User: The target is a PilZ domain-containing protein from Acidobacteriota. Where does this 73-residue minibinder sit on it?

Target: MGHEVAERRVNPRVSAVFDLQGIPDEGGVVARMQGADLSLGGLRCTSTADFPEMTQLAVRLLLPLAGEKQTEPVDVKAVVVRRHEIPSATSDDLRYELALFFTGLEGDAKDRISRFLES

Starting binder: MDERYREIVEKFRKNFNGEFDGDPGDPEDLLEILHRFFRRIQSLPEGSREYERAFEIFIAMFEYYEEYREELQ

Backbone model:
């Protein structure tokens, strides 16, 4: 009995609004960010600060999970893959759009992001 | 669509042949490949021609991964 047809294990990208912060690994400006979508591979957000591509960040996600009164932060490492300035920003201080790639997502952080994606 | 990504995978294979397990043309393998590729890029001298080429390939592969996930939603 073969198992040649693997069950699809797709990591969905979920459109959602959530708060997060980004801090460069080498130090510097703490950026306040608002997430626009999320997956196990990364996220897209708007940000108060701009960062060059390939900047490594420590990211703190505030994900609203059903059944929790307090939002526990999720800490994950990421790298900036794409950035641009938003020409006609709707928020005075969220002027940059960033795409972030999670460079290491394991354990509890992965589990909590997975729970959010499934909700 | 697939033609564009096939060119990207050929570029990856030509420049980094034999350095990575898995098939970058298979989206189910791609995330792990991207993690390993990112670490490979970190080992290159910043500003070098190889660094810039690797970074461009990495971005293109990441964008394909993002498109694949959108198609499945």
């Amino acid at each position: 009995m073969g198992h040649e047809v693997a069950e699809r294990r797709v990591n969905p990208r979920v459109s959602a609004v959530f708060d997060l912060q980004g801090i460069p690994d080498e130090g510097g400006v703490v950026a306040r960010m608002q997430g626009a979508d999320l997956s196990l591979g990364g996220l897209r957000c708007t940000s108060t600060a701009d960062f060059p591509e390939m900047t490594q960040l420590a990211v703190r996600l505030l994900l609203p999970l059903a059944g929790e009164k307090q939002t526990e932060p999720v800490d994950v490492k990421a790298v900036v893959v794409r950035r641009h300035e938003i020409p006609s920003a709707t928020s005075d201080d969220l002027r940059y759009e960033l795409a972030l790639f999670f460079t290491g997502l394991e354990g509890d952080a992965k589990d909590r992001i997975s729970r959010f994606l499934e909700s | 669509m697939d033609e564009r990504y096939r060119e990207i995978v050929e570029k990856f294979r030509k420049n980094f042949n034999g350095e990575f397990d898995g098939d970058p043309g298979d989206p189910e393998d791609l995330l792990e490949i991207l993690h390993r590729f990112f670490r490979r890029i970190q080992s290159l001298p910043e500003g070098s021609r190889e660094y810039e080429r690797a970074f461009e390939i990495f971005i293109a592969m990441f964008e394909y991964y993002e498109e694949y996930r959108e198609e499945l939603q």

Model: The binder's second and third helices cover target strands bearing M54, V79, V81 and F101, along with loops containing R13 and G41. Every structure and binding outcome here is a computational prediction, not an assay result.

User: Would R69→L be expected to raise or lower binding?

Model: Raise it, most likely. In helix 3, arginine hydrogen-bonds to target S39 and the P12 backbone, but sits near the positively charged target R13. Leucine simply packs against R13, so relief from repulsion may outweigh the lost bonds. This design becomes the parent sequence, the baseline for further substitutions.

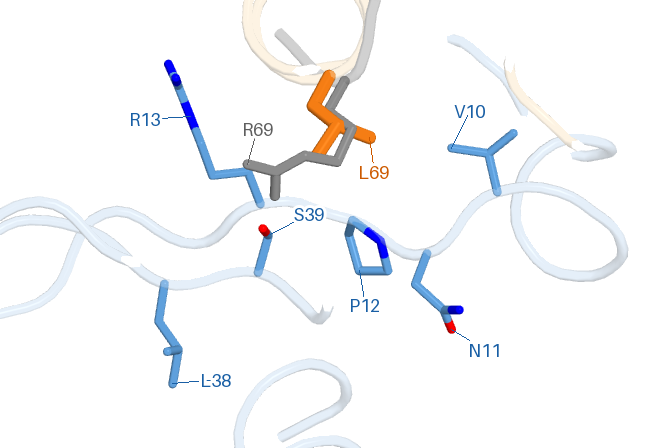
R69→L near target P12, R13 and S39, with the old side chain gray, the new one orange and target residues blue. Here and below, any dashes link polar atoms that lie close in one sampled model; the discussion ignores those that don't recur across predictions.

User: Would L31→I make the binder better?

Model: Probably not; it looks worse. Leucine in helix 2 rests against target L40 and G41, while isoleucine reaches only G41. Branching nearer the backbone may suit this loop less well.

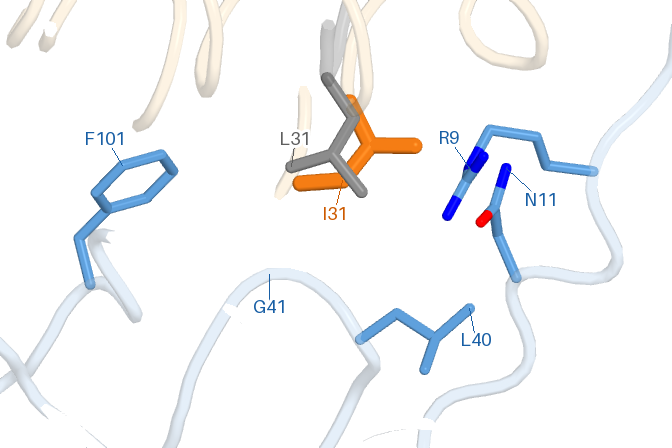
L31→I near target L40, G41 and F101.

User: Would D26→I with E66→Y tighten or loosen the modelled grip?

Model: Loosen it greatly, the prediction says. Binder loop residue D26 has no stable target contact, but E66 in helix 3 forms a salt bridge with target R13. Losing that charge may matter, though no reliable bound arrangement emerges and neither substitution is isolated.

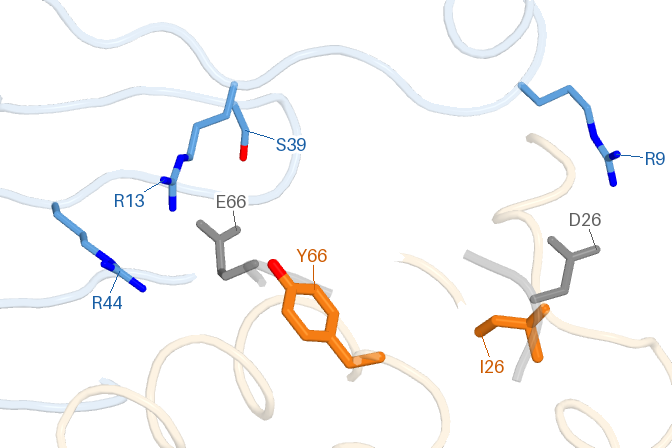
D26→I and E66→Y overlaid on the parent's pose, near target R13, S39 and R44.

User: Is the design with L31→I and F55→W expected to be a poorer binder than the parent sequence?

Model: Yes, it is predicted to be poorer. Isoleucine again loses target L40. In helix 3, tryptophan keeps phenylalanine's contact with target M54 and exchanges E53 for V79. Since L31→I is worse alone, it could account for the decline.

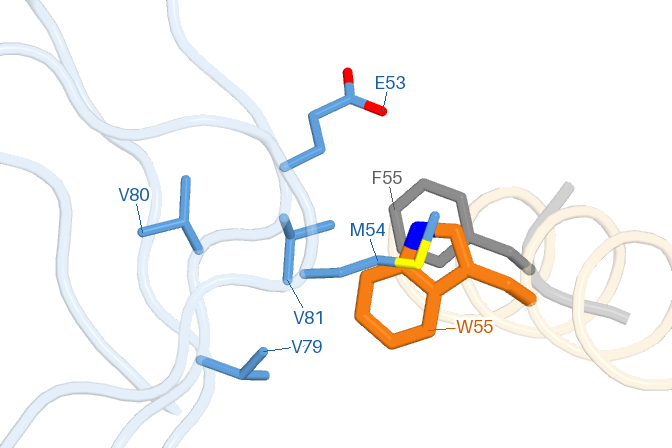
F55→W near target E53, M54 and V79.

User: After N15→A with F55→W, does computed binding go down?

Model: No, predicted binding stays about level. Position 15 in helix 1 makes no lasting target contact either way. Tryptophan hydrogen-bonds to target E53 and lies against M54 and V79, while the salt bridge to target R82 passes from binder E63 to E66. Gains and losses may cancel, and neither substitution is kept.

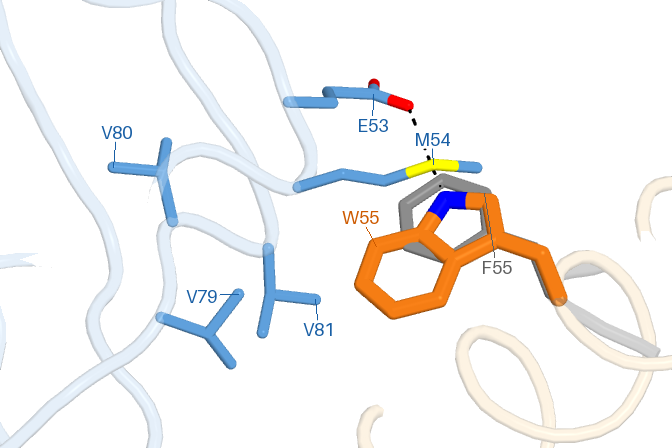
F55→W beside target E53, M54 and V79.

User: Would Y51→R be expected to raise or lower binding?

Model: Neither, most likely. Tyrosine in helix 3 leans on target M54, whereas arginine only grazes it, suggesting that this contact contributes little. The parent sequence stays.

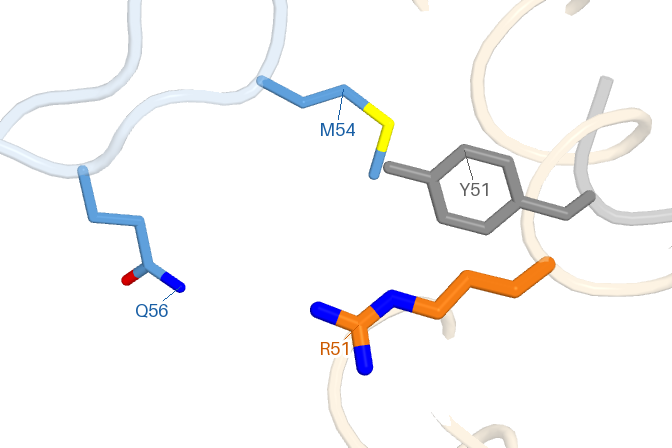
Y51→R near target M54 and Q56.

User: Would F58→Y improve the binder?

Model: Probably not; it looks far worse. Phenylalanine in helix 3 packs against target F101. Tyrosine only brushes it, and binder L34 and H35 lose their contacts with it too. The added hydroxyl may be hard to accommodate in this nonpolar cluster.

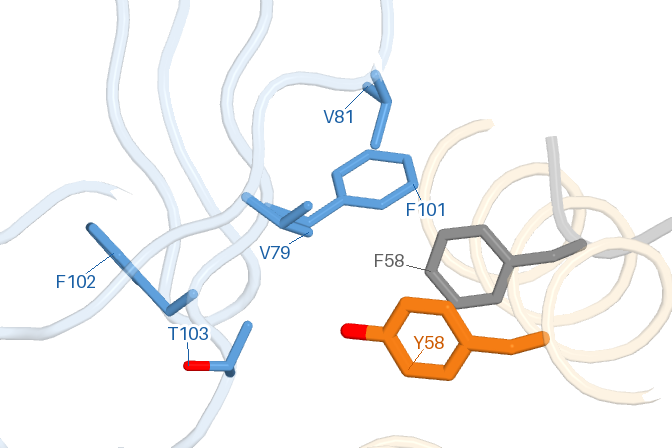
F58→Y near target V79, F101 and T103.

User: Would L31→F with E70→K tighten or loosen the predicted grip?

Model: Loosen it sharply, as modelled. Phenylalanine retains the contacts with target L40 and G41, but lysine in helix 3 gives up glutamate's salt bridge to target R13. The charge reversal, the added bulk or both could be responsible.

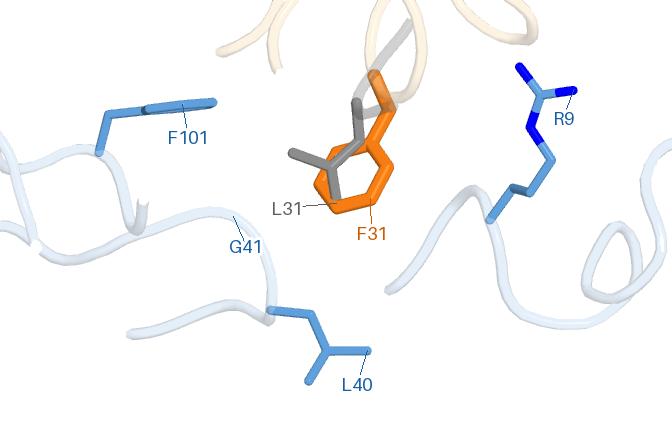
L31→F near target L40, G41 and F101.

User: Is L31→I with Y51→Q predicted to give a poorer binder?

Model: Yes, a poorer one is expected. Glutamine preserves the contact with target M54, while isoleucine loses target L40 and scarcely reaches G41. That resembles L31→I alone, making it the likelier cause.

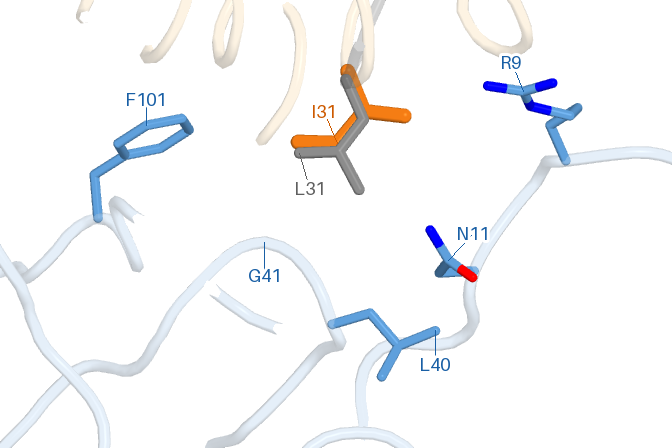
L31→I beside target L40, G41 and F101.

User: Is binding expected to fall after F58→S?

Model: Yes, predicted binding falls steeply. Small, polar serine loses the ring's packing against target F101 and finds no steady replacement. Together with the tyrosine result, this suggests a need for a large, fully nonpolar side chain.

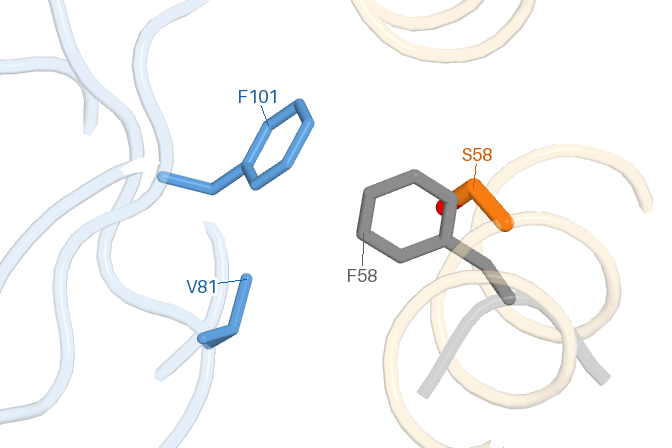
F58→S near target V81 and F101.

User: Is F62→M with L72→F predicted to raise or lower binding?

Model: Lower it considerably, most likely. Both lie in helix 3. Binder F62 spans target V81 and F101, while methionine holds only F101. Position 72 trades a glancing contact with target V10 for equally faint ones with E7 and R8. Losing the ring at 62 is a plausible cause, but is not tested alone.

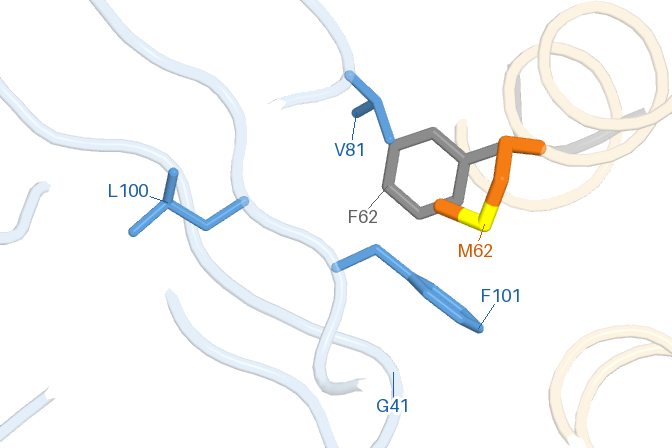
F62→M near target V81 and F101.

User: Would L31→K with E66→F make the binder better?

Model: Probably not; it looks much worse. Lysine puts a charge where leucine meets target L40 and G41, and phenylalanine removes the acid paired with target R13. The binder cannot be placed with confidence, so these explanations rest on the old contacts only.

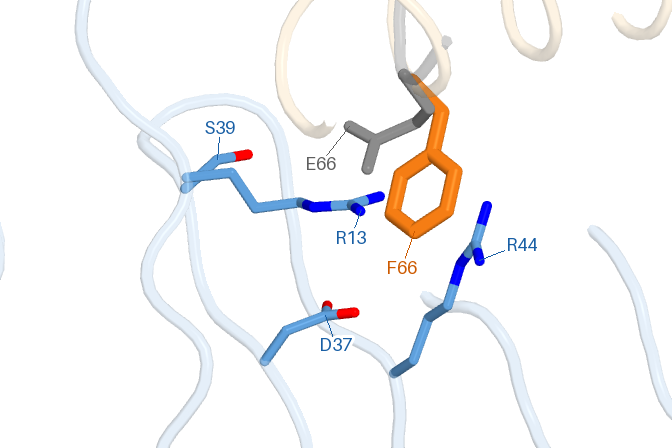
E66→F overlaid on the parent's pose, near target R13, D37 and R44.

User: Would D26→E with L31→F tighten or loosen the modelled grip?

Model: Loosen it markedly, by prediction. Position 26 still has no steady target partner, and phenylalanine still meets target L40 and G41, so the contacts don't explain the drop. Both designs containing L31→F fare badly, hinting that the ring fits poorly.

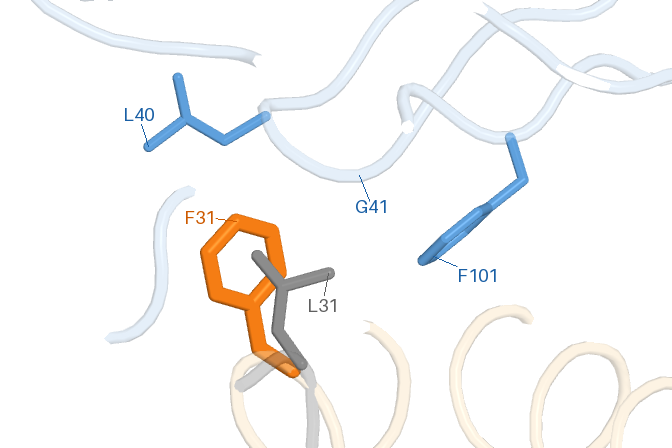
L31→F beside target L40, G41 and F101.

User: Is the design with L34→F and F62→M expected to be a poorer binder?

Model: Yes, it is computed to be far poorer. Position 34 in helix 2 still touches target F101, but methionine again loses target V81. The binder shifts, and its L69 leaves target R13. Crowding at 34 or reduced packing at 62 could contribute.

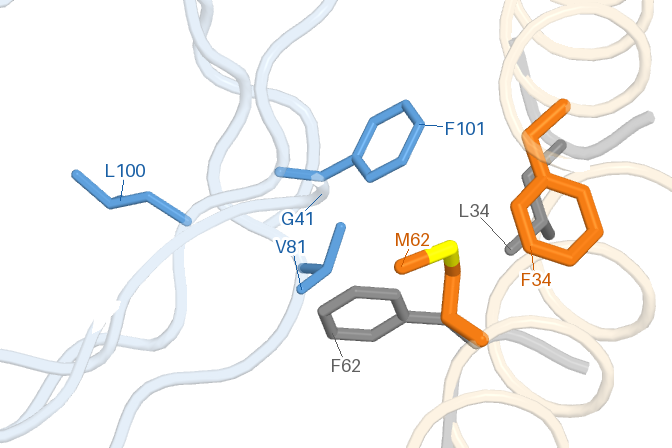
L34→F and F62→M near target V81 and F101.

User: After F20→T with F55→W, does computed binding go down?

Model: No, predicted binding rises greatly, and this becomes the parent sequence. Where phenylalanine packs against target E53 and M54, tryptophan donates a hydrogen bond to E53 and covers M54 and V81. Binder F38 also gains target F101, although binder E66 loses its bridge to target R13. Loop position 20 has no stable target contact before or after. Since the earlier F55→W designs bring no gain, threonine may help indirectly, alone or together with tryptophan.

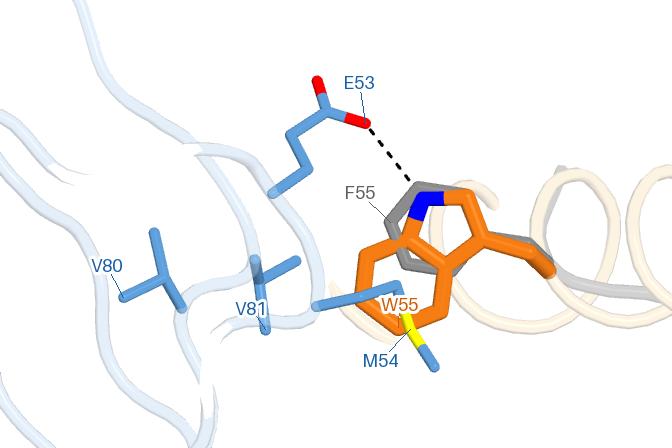
F55→W near target E53, M54 and V81.

User: Would L34→D with F62→W be expected to raise or lower binding?

Model: Lower it drastically, most likely. In the parent sequence both residues meet target F101, and F62 also reaches target V81 and A99. Burying an acid beside an enlarged ring could disrupt that cluster, but there is no dependable pose to inspect.

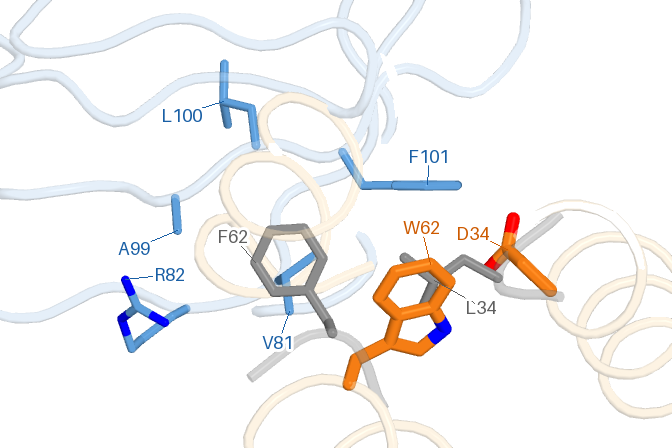
L34→D and F62→W overlaid on the parent's pose, near target V81, A99 and F101.

User: Would Y51→N with Y68→V make the binder better?

Model: Probably, yes, and both are carried forward. Asparagine only skims target M54, where tyrosine rests against it, and position 68 in helix 3 has no persistent target contact either way. Binder Q73 moves its hydrogen bond from the target's R13 backbone to S15. These contacts don't clearly explain the gain.

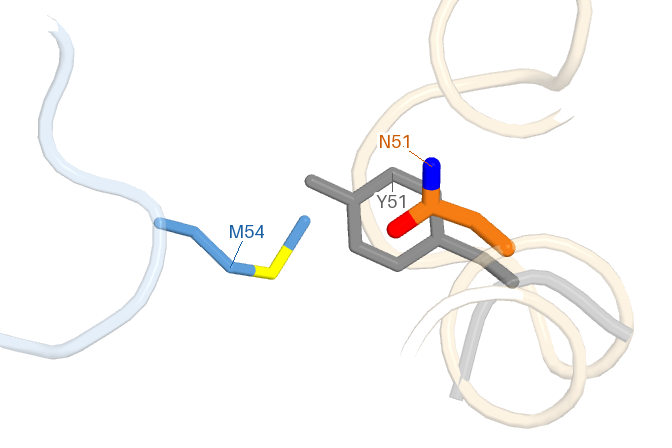
Y51→N near target M54.

User: Would L31→I with H35→N tighten or loosen the predicted grip?

Model: Neither, likely, so the parent sequence stays. Here isoleucine keeps leucine's contacts with target L40, G41 and F101. Asparagine in helix 2 retains target F101 and trades histidine's contact with T103 for a hydrogen bond to the G104 backbone. Binder E28 also gains a salt bridge to target K110. Isoleucine's earlier cost may be offset, or absent in this setting.

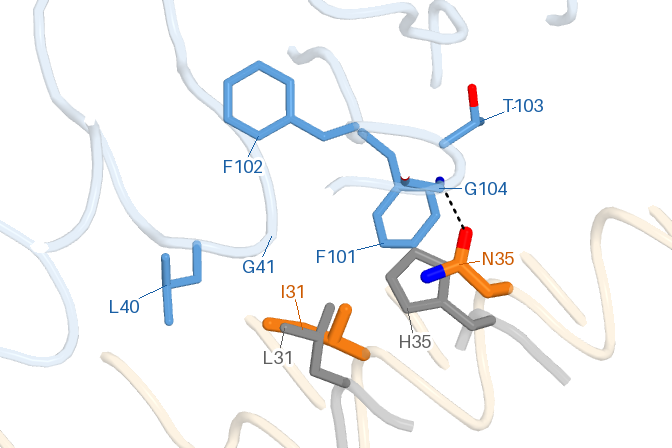
L31→I and H35→N near target L40, G41, F101 and G104.

User: Which design comes out best overall?

Model: The one carrying F20→T, Y51→N, F55→W, Y68→V and R69→L. It is predicted to bind far better than the start, with a confidently modelled interface.

Its sequence: MDERYREIVEKFRKNFNGETDGDPGDPEDLLEILHRFFRRIQSLPEGSRENERAWEIFIAMFEYYEEVLEELQ

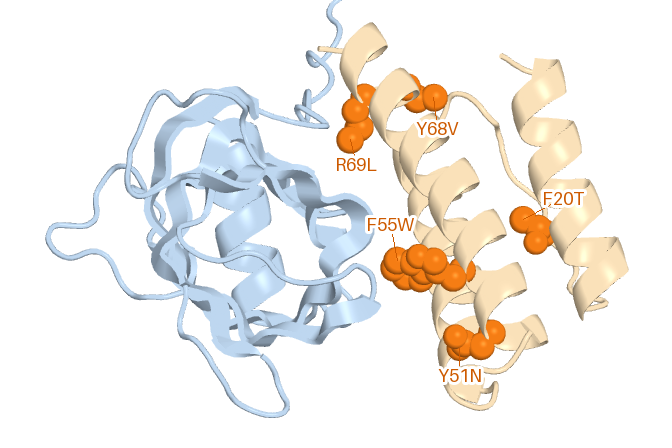
The final complex, with the target pale blue, the binder pale orange and side chains that differ from the start as orange spheres.

User: What does this target want from a binder?

Model: The predictions favor a closely fitted nonpolar core, with binder L34, F38, F58 and F62 gathered around target F101, and L31 against target L40 and G41. Binder W55 adds broad packing and a hydrogen bond to target E53, though a gain appears only alongside T20. At the rim, they favor leucine over arginine at binder position 69, and retaining the acids E66 and E70, which pair with target R82 and R13. Binder position 51 tolerates several polar side chains.

They argue against tyrosine or serine at binder position 58, and isoleucine at 31 offers no advantage. More tentatively, because the evidence comes from paired substitutions, they favor avoiding charges or aromatic rings at 31 and 34, keeping phenylalanine at 62, and preserving the acids that face the target's arginines.